Biochemist: What is the target, and where does the binder sit?

Structural biologist: It is a DUF1801 domain-containing protein from a Chloroflexia bacterium, possibly just one domain of it. A 78-residue minibinder sits on a surface formed by strands, loops and a helical stretch.

Biochemist: The target sequence is: MVLPARQPTDLGAVFAAYRPILEPYIARMTVIQDNERGLYLNTRSVMKNRQPLFFASIAINKNYVSFHLFPVYMYPDLLDGFEDLAKRMQGASCFNFRKVDPDQVEGMRALVAAGYRRLETEGDIASDGGQPRQSETSGPSGP

The starting binder is: DEEKVEKKIEKIKKADLKDAISKIVKTMNKGFGDDNVAVKLFRGYLKKNVDKELVKKLSDREISVIFIRALKYFFLEN

The two are predicted to dock like this:
């Protein structure tokens, strides 16, 4: 019997399995898209070029579900301790999934949490517990 | 090879590279944060402005690493 591990599965089911990883962050983020095909979250911060600082997205593509996690792009050492996920990574921040693997789901959950916390400690987003809202205090630079 | 391309990038006028990175990140954000878009555009920029033959040897992953290093340098600096 050939196991169907390489056979394409219902990408909607794959999306449904990974989407809950980002749901706890929705209230503290700017939601760009939230529907049956994708969830896209920006932080509330803006970069020096006035573009929003992207956080994460999950989207159904033709052949897989793509999970982008921008903190890993910014701080690749977040992947220390996530070697199995790091081997699956495309480019610098994209993880493509064709099936639901519970260990990979839990790994992504932990990596997202680590990424979010890293943005807080680096001052890339506002921290509830301590920092003034930096985007409001940095105003346009002088001349 | 990534290292060789990065050394050649140091020879590009920084304002031109900064502008290219800014435009690419704007397009990536409009494209659902899709770093494949950023990779495609940045690969095209590097082929034109750095060294077509060296850049052709780089994987998409290597192009992405160069892009994010430039993005951090210009727009996220620690």
């Amino acid at each position: 019997m050939v196991l169907p591990a390489r056979q394409p599965t219902d990408l909607g089911a794959v999306f449904a399995a990974y989407r809950p990883i980002l749901e706890p962050y929705i209230a503290r983020m700017t939601v760009i898209q939230d529907n049956e095909r994708g969830l896209y979250l920006n932080t509330r911060s803006v970069m020096k070029n006035r573009q929003p600082l992207f956080f994460a997205s999950i989207a159904i593509n033709k052949n897989y579900v793509s999970f982008h996690l921008f903190p890993v792009y910014m701080y690749p050492d977040l992947l220390d301790g996530f070697e199995d996920l790091a081997k699956r990574m495309q480019g610098a921040s994209c993880f493509n999934f064709r099936k639901v693997d519970p260990d990979q789901v839990e790994g992504m959950r932990a990596l997202v949490a680590a990424g979010y916390r890293r943005l807080e400690t680096e001052g890339d987003i506002a921290s509830d517990g301590g920092q003034p809202r930096q985007s409001e205090t940095s105003g346009p630079s002088g001349p | 090879d990534e290292e060789k391309v990065e050394k050649k990038i140091e020879k590009i006028k920084k304002a031109d590279l900064k502008d290219a990175i800014s435009k690419i990140v704007k397009t990536m954000n409009k494209g659902f944060g899709d770093d494949n878009v950023a990779v495609k555009l940045f690969r095209g920029y590097l082929k034109k402005n750095v060294d077509k033959e060296l850049v052709k040897k780089l994987s998409d992953r290597e192009i992405s690493v160069i892009f994010i290093r430039a993005l951090k340098y210009f727009f996220l600096e620690n």

How are variants judged?

Structural biologist: Structures and outcomes alike are computed, so each verdict rests on prediction rather than experiment. Each variant is compared with the parent, the best design so far.

Biochemist: Take L76M. The binder's L76, in helix 5, rests against target M47.

Structural biologist: The modelled interaction is essentially unchanged, so leucine stays. Methionine also reaches target L53, M74 and D124, without evident benefit.

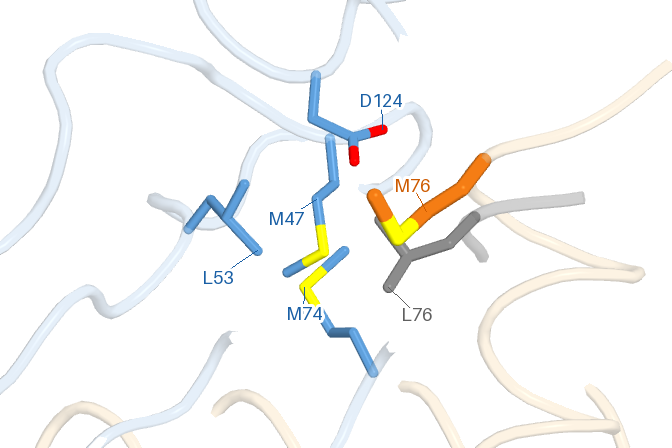
L76M beside target M47, L53, M74 and D124, with the old side chain gray, the new one orange and target residues blue. Throughout, dashed lines are the polar contacts of just the one model drawn; only those that persist from model to model count as bonds in the text.

Biochemist: What about L71F? That helix 5 leucine touches target F70.

Structural biologist: It underperforms in silico and is dropped. No reliable pose emerges, but the larger, rigid ring may not fit where leucine does.

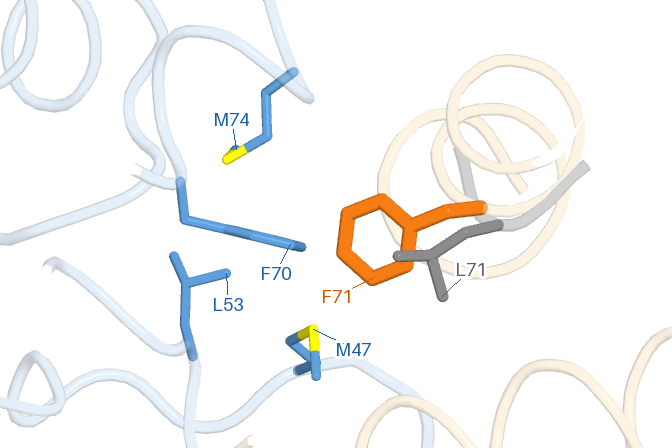
L71F with target M47, L53, F70 and M74.

Biochemist: And F75E? Binder F75 lies against target K48 and N49, with a hydrogen bond between its backbone and that of K48.

Structural biologist: This is a far poorer predicted binder, with no dependable placement. Glutamate could make the same backbone bond, so losing the ring's packing or partly burying a charge is the likelier cause.

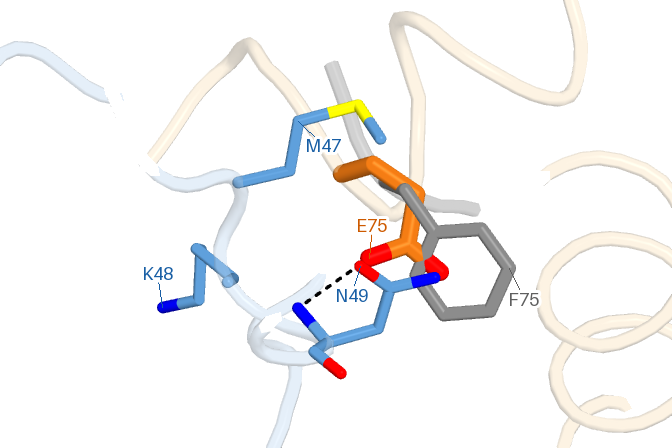
F75E with target M47, K48 and N49.

Biochemist: In S64H+E77Q, the serine contacts target Y73, while the glutamate only grazes target K48.

Structural biologist: The pair underperforms in silico and is set aside. Its pose is uncertain. Histidine might crowd Y73, or the lost charge might matter, but the replacements cannot be separated.

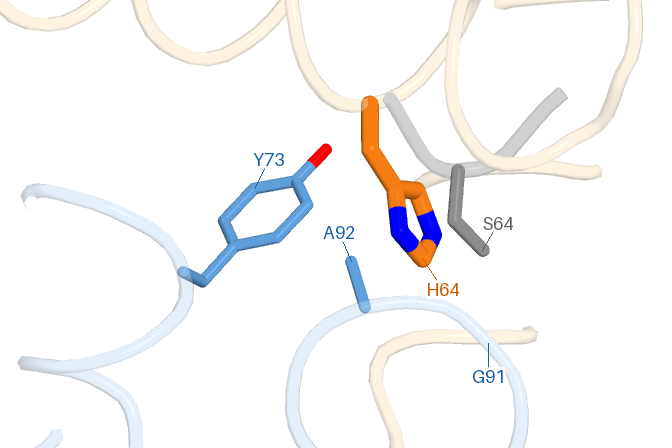
S64H with target Y73, G91 and A92.

Biochemist: What does F75Y do to the ring lying against target K48 and N49?

Structural biologist: The modelled interaction gets weaker, so phenylalanine stays. Without a trustworthy pose, I can only suggest that the added hydroxyl lacks room or a bonding partner.

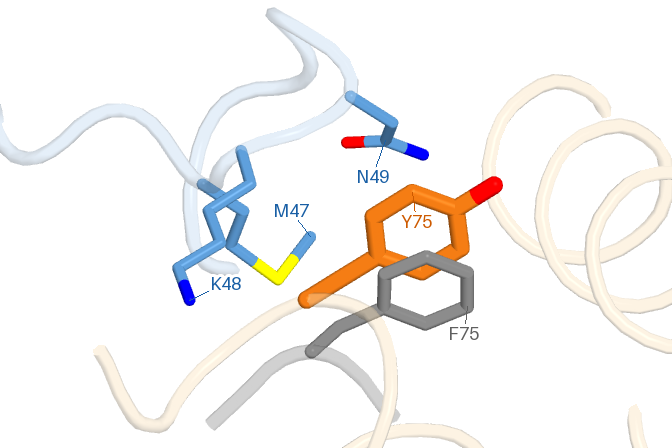
F75Y with target M47, K48 and N49.

Biochemist: How about V25P, where the helix 2 valine leans on target Q51?

Structural biologist: It underperforms badly in silico and cannot be placed reliably. Proline lacks the amide hydrogen that helical bonding needs, so it probably distorts helix 2.

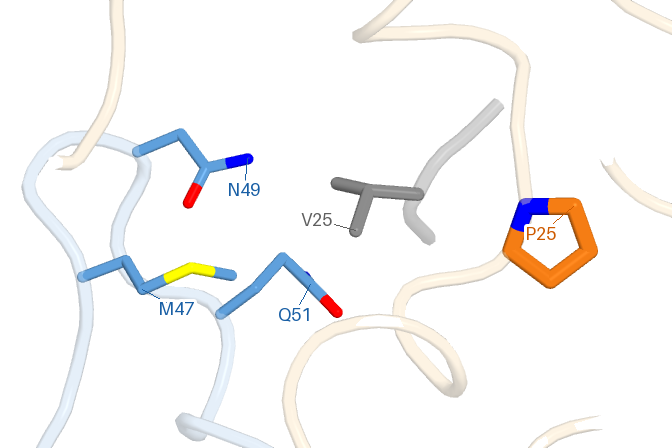
V25P laid onto the earlier design's pose, with target M47, N49 and Q51.

Biochemist: Consider S22D+D34N. Binder S22 hydrogen-bonds to target N49, and D34, in a loop, brushes target H68.

Structural biologist: This variant outperforms the parent in silico and takes its place. D22 keeps the bond and now also packs against N49, while N34 still only brushes H68. A carboxylate may suit the N49 amide better, though either replacement could be responsible.

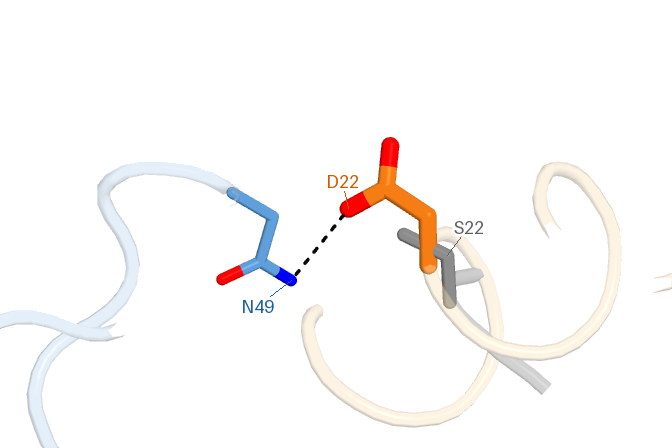
S22D with target N49.

Biochemist: And V39T? This helix 3 valine hardly reaches target Y73.

Structural biologist: The modelled interaction gets stronger, making this the parent. Threonine keeps valine's branched shape and adds a hydrogen bond to Y73, a plausible source of the gain. Elsewhere, binder D35 gains contact with target F70 but loses bonds to the A92 and S93 backbone, and binder K72 stops packing against target M74.

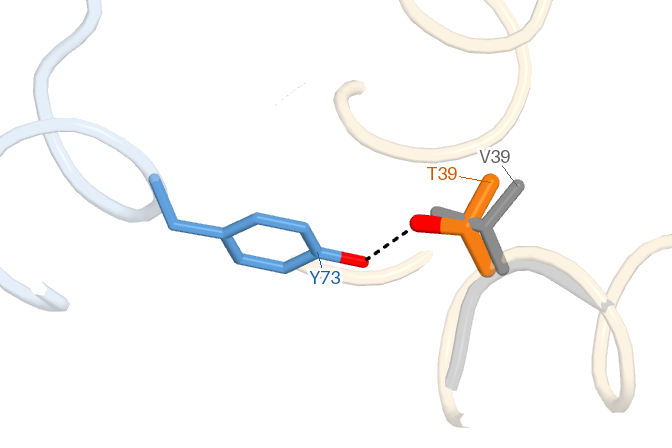
V39T with target Y73, the old binder laid onto the new pose.

Biochemist: What of D35L+K72W? D35 hydrogen-bonds to target H68 and S93 and touches F70 and Y73. K72 bonds to the target's M74 backbone and touches Y75.

Structural biologist: Predicted binding is much weaker, and the pair is discarded. No convincing pose remains. Both replacements trade polar groups for hydrophobic bulk, so either could break bonds or cause crowding.

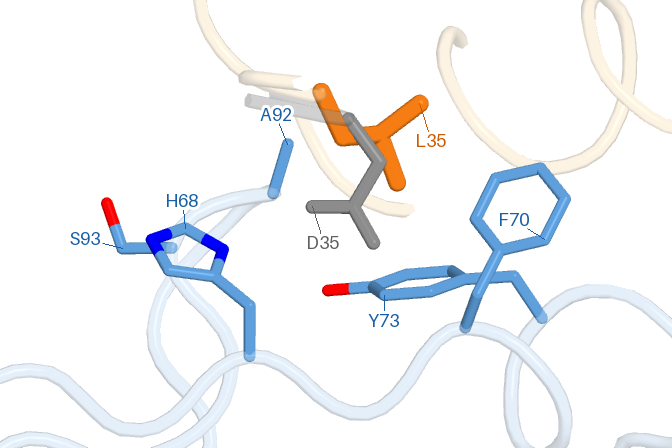
D35L with target H68, F70, Y73, A92 and S93.

Biochemist: How does N29Y fare? The helix 2 asparagine hydrogen-bonds to target Q51 and the P52 backbone.

Structural biologist: It is a better predicted binder and becomes the parent. Y29 bonds to the backbone of target P52 and F54 and lies against F54, so its reach and aromatic surface probably both help. Neighbours shift too: binder M28 meets target Y73, V25 eases off target Q51, and D35 exchanges its H68 bond and F70 contact for packing and a backbone bond at target A92.

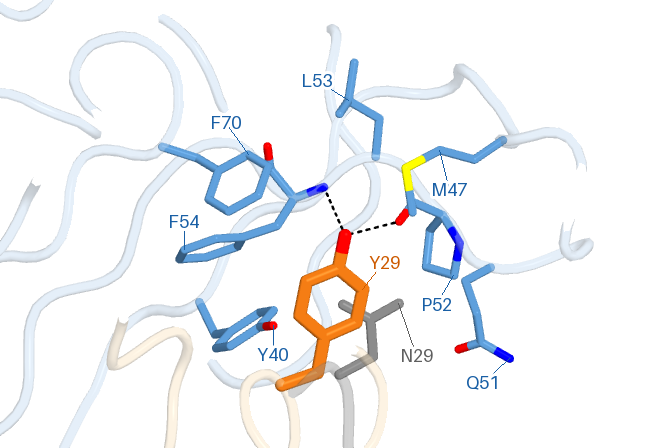
N29Y with target Y40, Q51, P52, L53 and F54.

Biochemist: Take F32G+L71M. The loop residue F32 covers target Q33, Y40, S57 and A59, and its backbone bonds to S57. L71 now only skims target M47 and F70.

Structural biologist: The variant comes out about level in silico, so the parent stands. G32 keeps the backbone bond, M71 settles against target F70, and binder F75 gains contact with target M47. Those gains may offset the missing ring, or the ring may matter less than its contacts suggest.

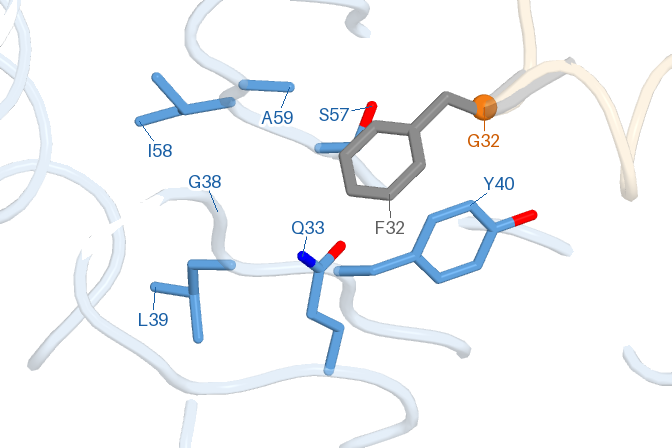
F32G with target Q33, Y40, S57 and A59.

Biochemist: And I68Q? The helix 5 isoleucine sits against target Y73 and M74.

Structural biologist: The modelled interaction gets far weaker, so isoleucine stays. There is no reliable pose to inspect, but a polar amide probably suits that aromatic and methionine surface poorly.

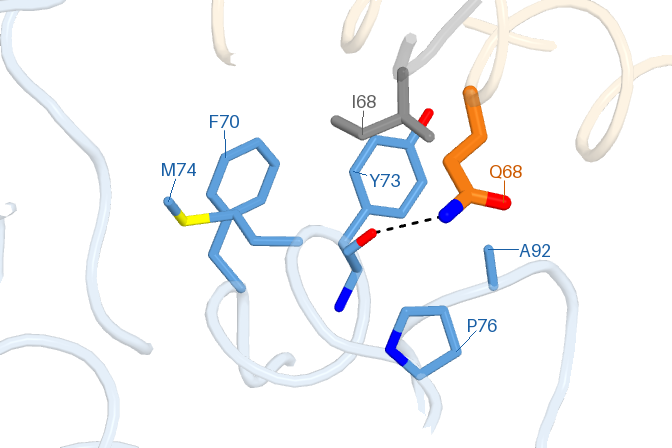
I68Q with target F70, Y73, M74, P76 and A92.

Biochemist: What about V25I+D35A? V25 lightly touches target M47 and N49. D35 contacts target Y73 and A92, and bonds to S93 and the backbone of A92 and S93.

Structural biologist: Predicted binding is about the same, and neither replacement is kept. I25 packs against target M47, while A35 touches F70 and Y73 without aspartate's bonds. Binder N36 gains bonds to the target's Q90 and A92 backbone, and T39 regains its Y73 bond. However, binder D22 and M28 lose packing against N49 and Y73, respectively, and K72 loses its M74 backbone bond. These changes may cancel.

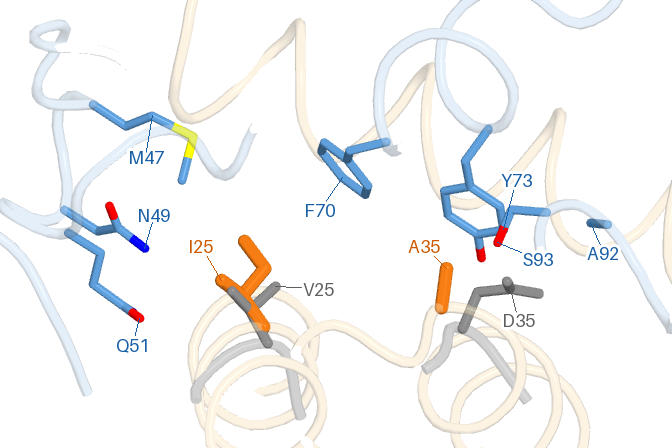
V25I+D35A with target M47, N49, F70, Y73, A92 and S93.

Biochemist: How about N78D? The binder's terminal asparagine hydrogen-bonds to target K48.

Structural biologist: It makes little difference in silico, so N78 remains. Aspartate forms a salt bridge with K48, but at a chain end, water and mobility may blunt its value.

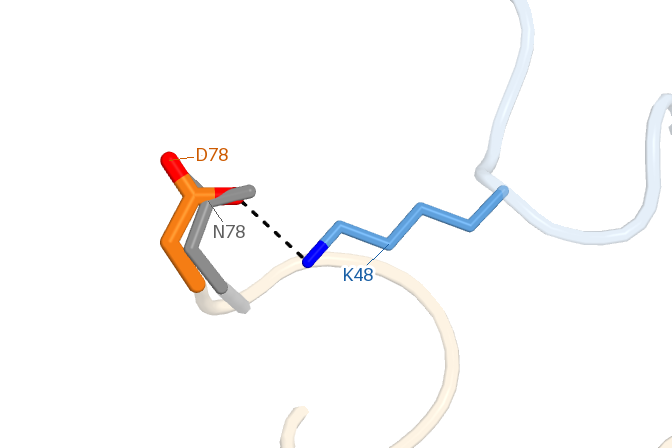
N78D with target K48.

Biochemist: And D35A alone, replacing the aspartate that touches target Y73 and bonds to A92 and S93?

Structural biologist: That is a poorer predicted binder, so D35 stays. Alanine again touches target F70 and Y73, with the same shifts elsewhere as in V25I+D35A. Aspartate's hydrogen bonds therefore seem useful, and V25I apparently makes up for their loss in the pair, perhaps through target M47.

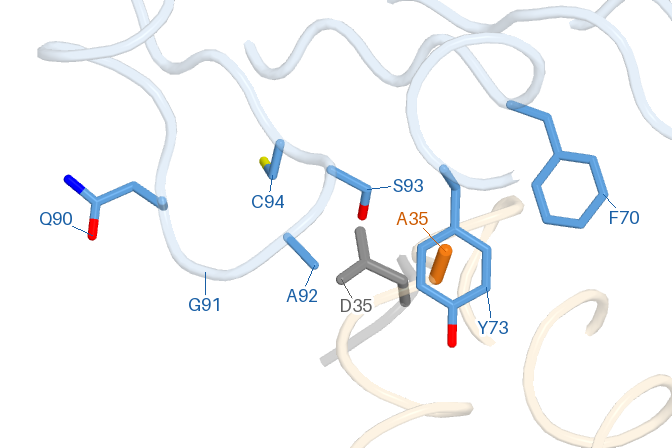
D35A with target F70, Y73, Q90, A92 and S93.

Biochemist: What does L76M do in the current parent, where leucine still rests on target M47?

Structural biologist: Again the modelled interaction holds steady, and leucine is retained. Methionine touches target M47, L53 and D124; its greater flexibility may offset the added contact.

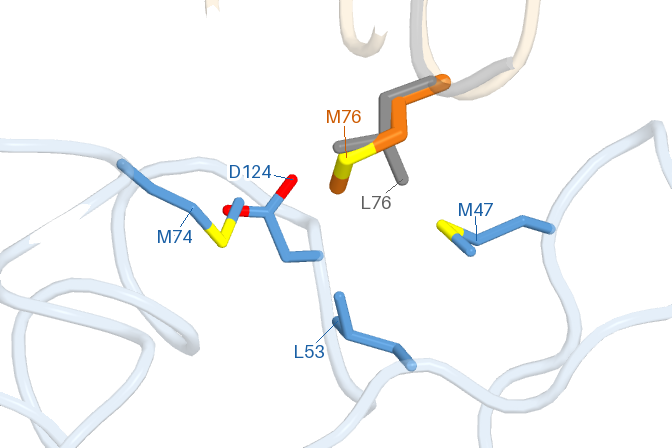
L76M with target M47, L53, M74 and D124.

Biochemist: And Y29K+F75L? Y29 engages target P52 and F54, while F75 lies along target K48 and N49.

Structural biologist: It underperforms by a wide margin in silico and is rejected. The pose is unresolved. Losing aromatic packing at both positions is a plausible cause, but neither replacement can be blamed individually.

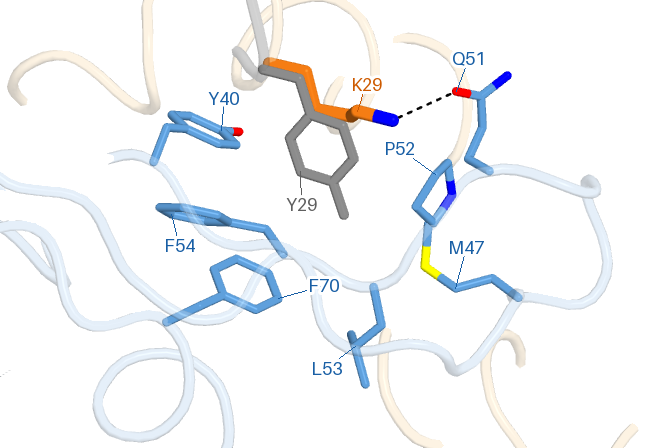
Y29K with target Y40, Q51, P52, L53 and F54.

Biochemist: Which design is best overall?

Structural biologist: The one carrying S22D+N29Y+D34N+V39T, a far better predicted binder than the start, with a confidently modelled interface. Its sequence is: DEEKVEKKIEKIKKADLKDAIDKIVKTMYKGFGNDNVATKLFRGYLKKNVDKELVKKLSDREISVIFIRALKYFFLEN

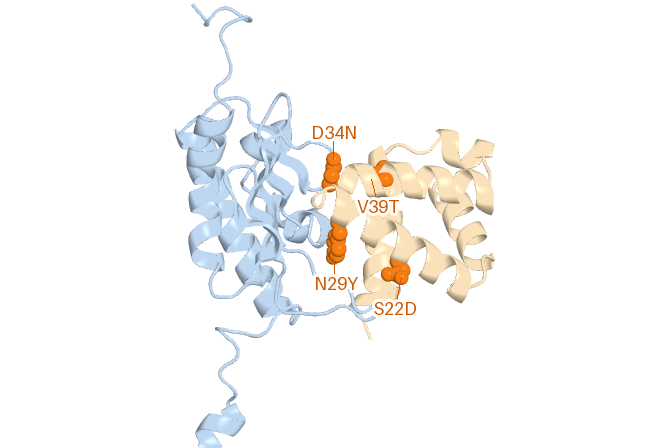
The final complex, with the target pale blue, the binder pale orange and side chains that differ from the start as orange spheres.

Biochemist: So what does this target want from a binder?

Structural biologist: The predictions favor a hydrophobic face on binder helix 5, with isoleucine at 68 against target Y73 and M74, and phenylalanine at 75 against target K48 and N49. On helix 2, they favor tyrosine at 29, reaching the target's P52 and F54 backbone. Helix 3 does best with polar residues: aspartate at 35 for target A92 and S93, and threonine at 39 near Y73, although that hydrogen bond is absent from the final model. Binder D22 and N34 are supported only as a pair.

The predictions argue against proline at binder position 25, glutamine at 68, phenylalanine at 71, glutamate or tyrosine at 75, and alanine at 35 without compensation. Extra reach at 76 or a salt bridge at 78 brings no clear predicted gain.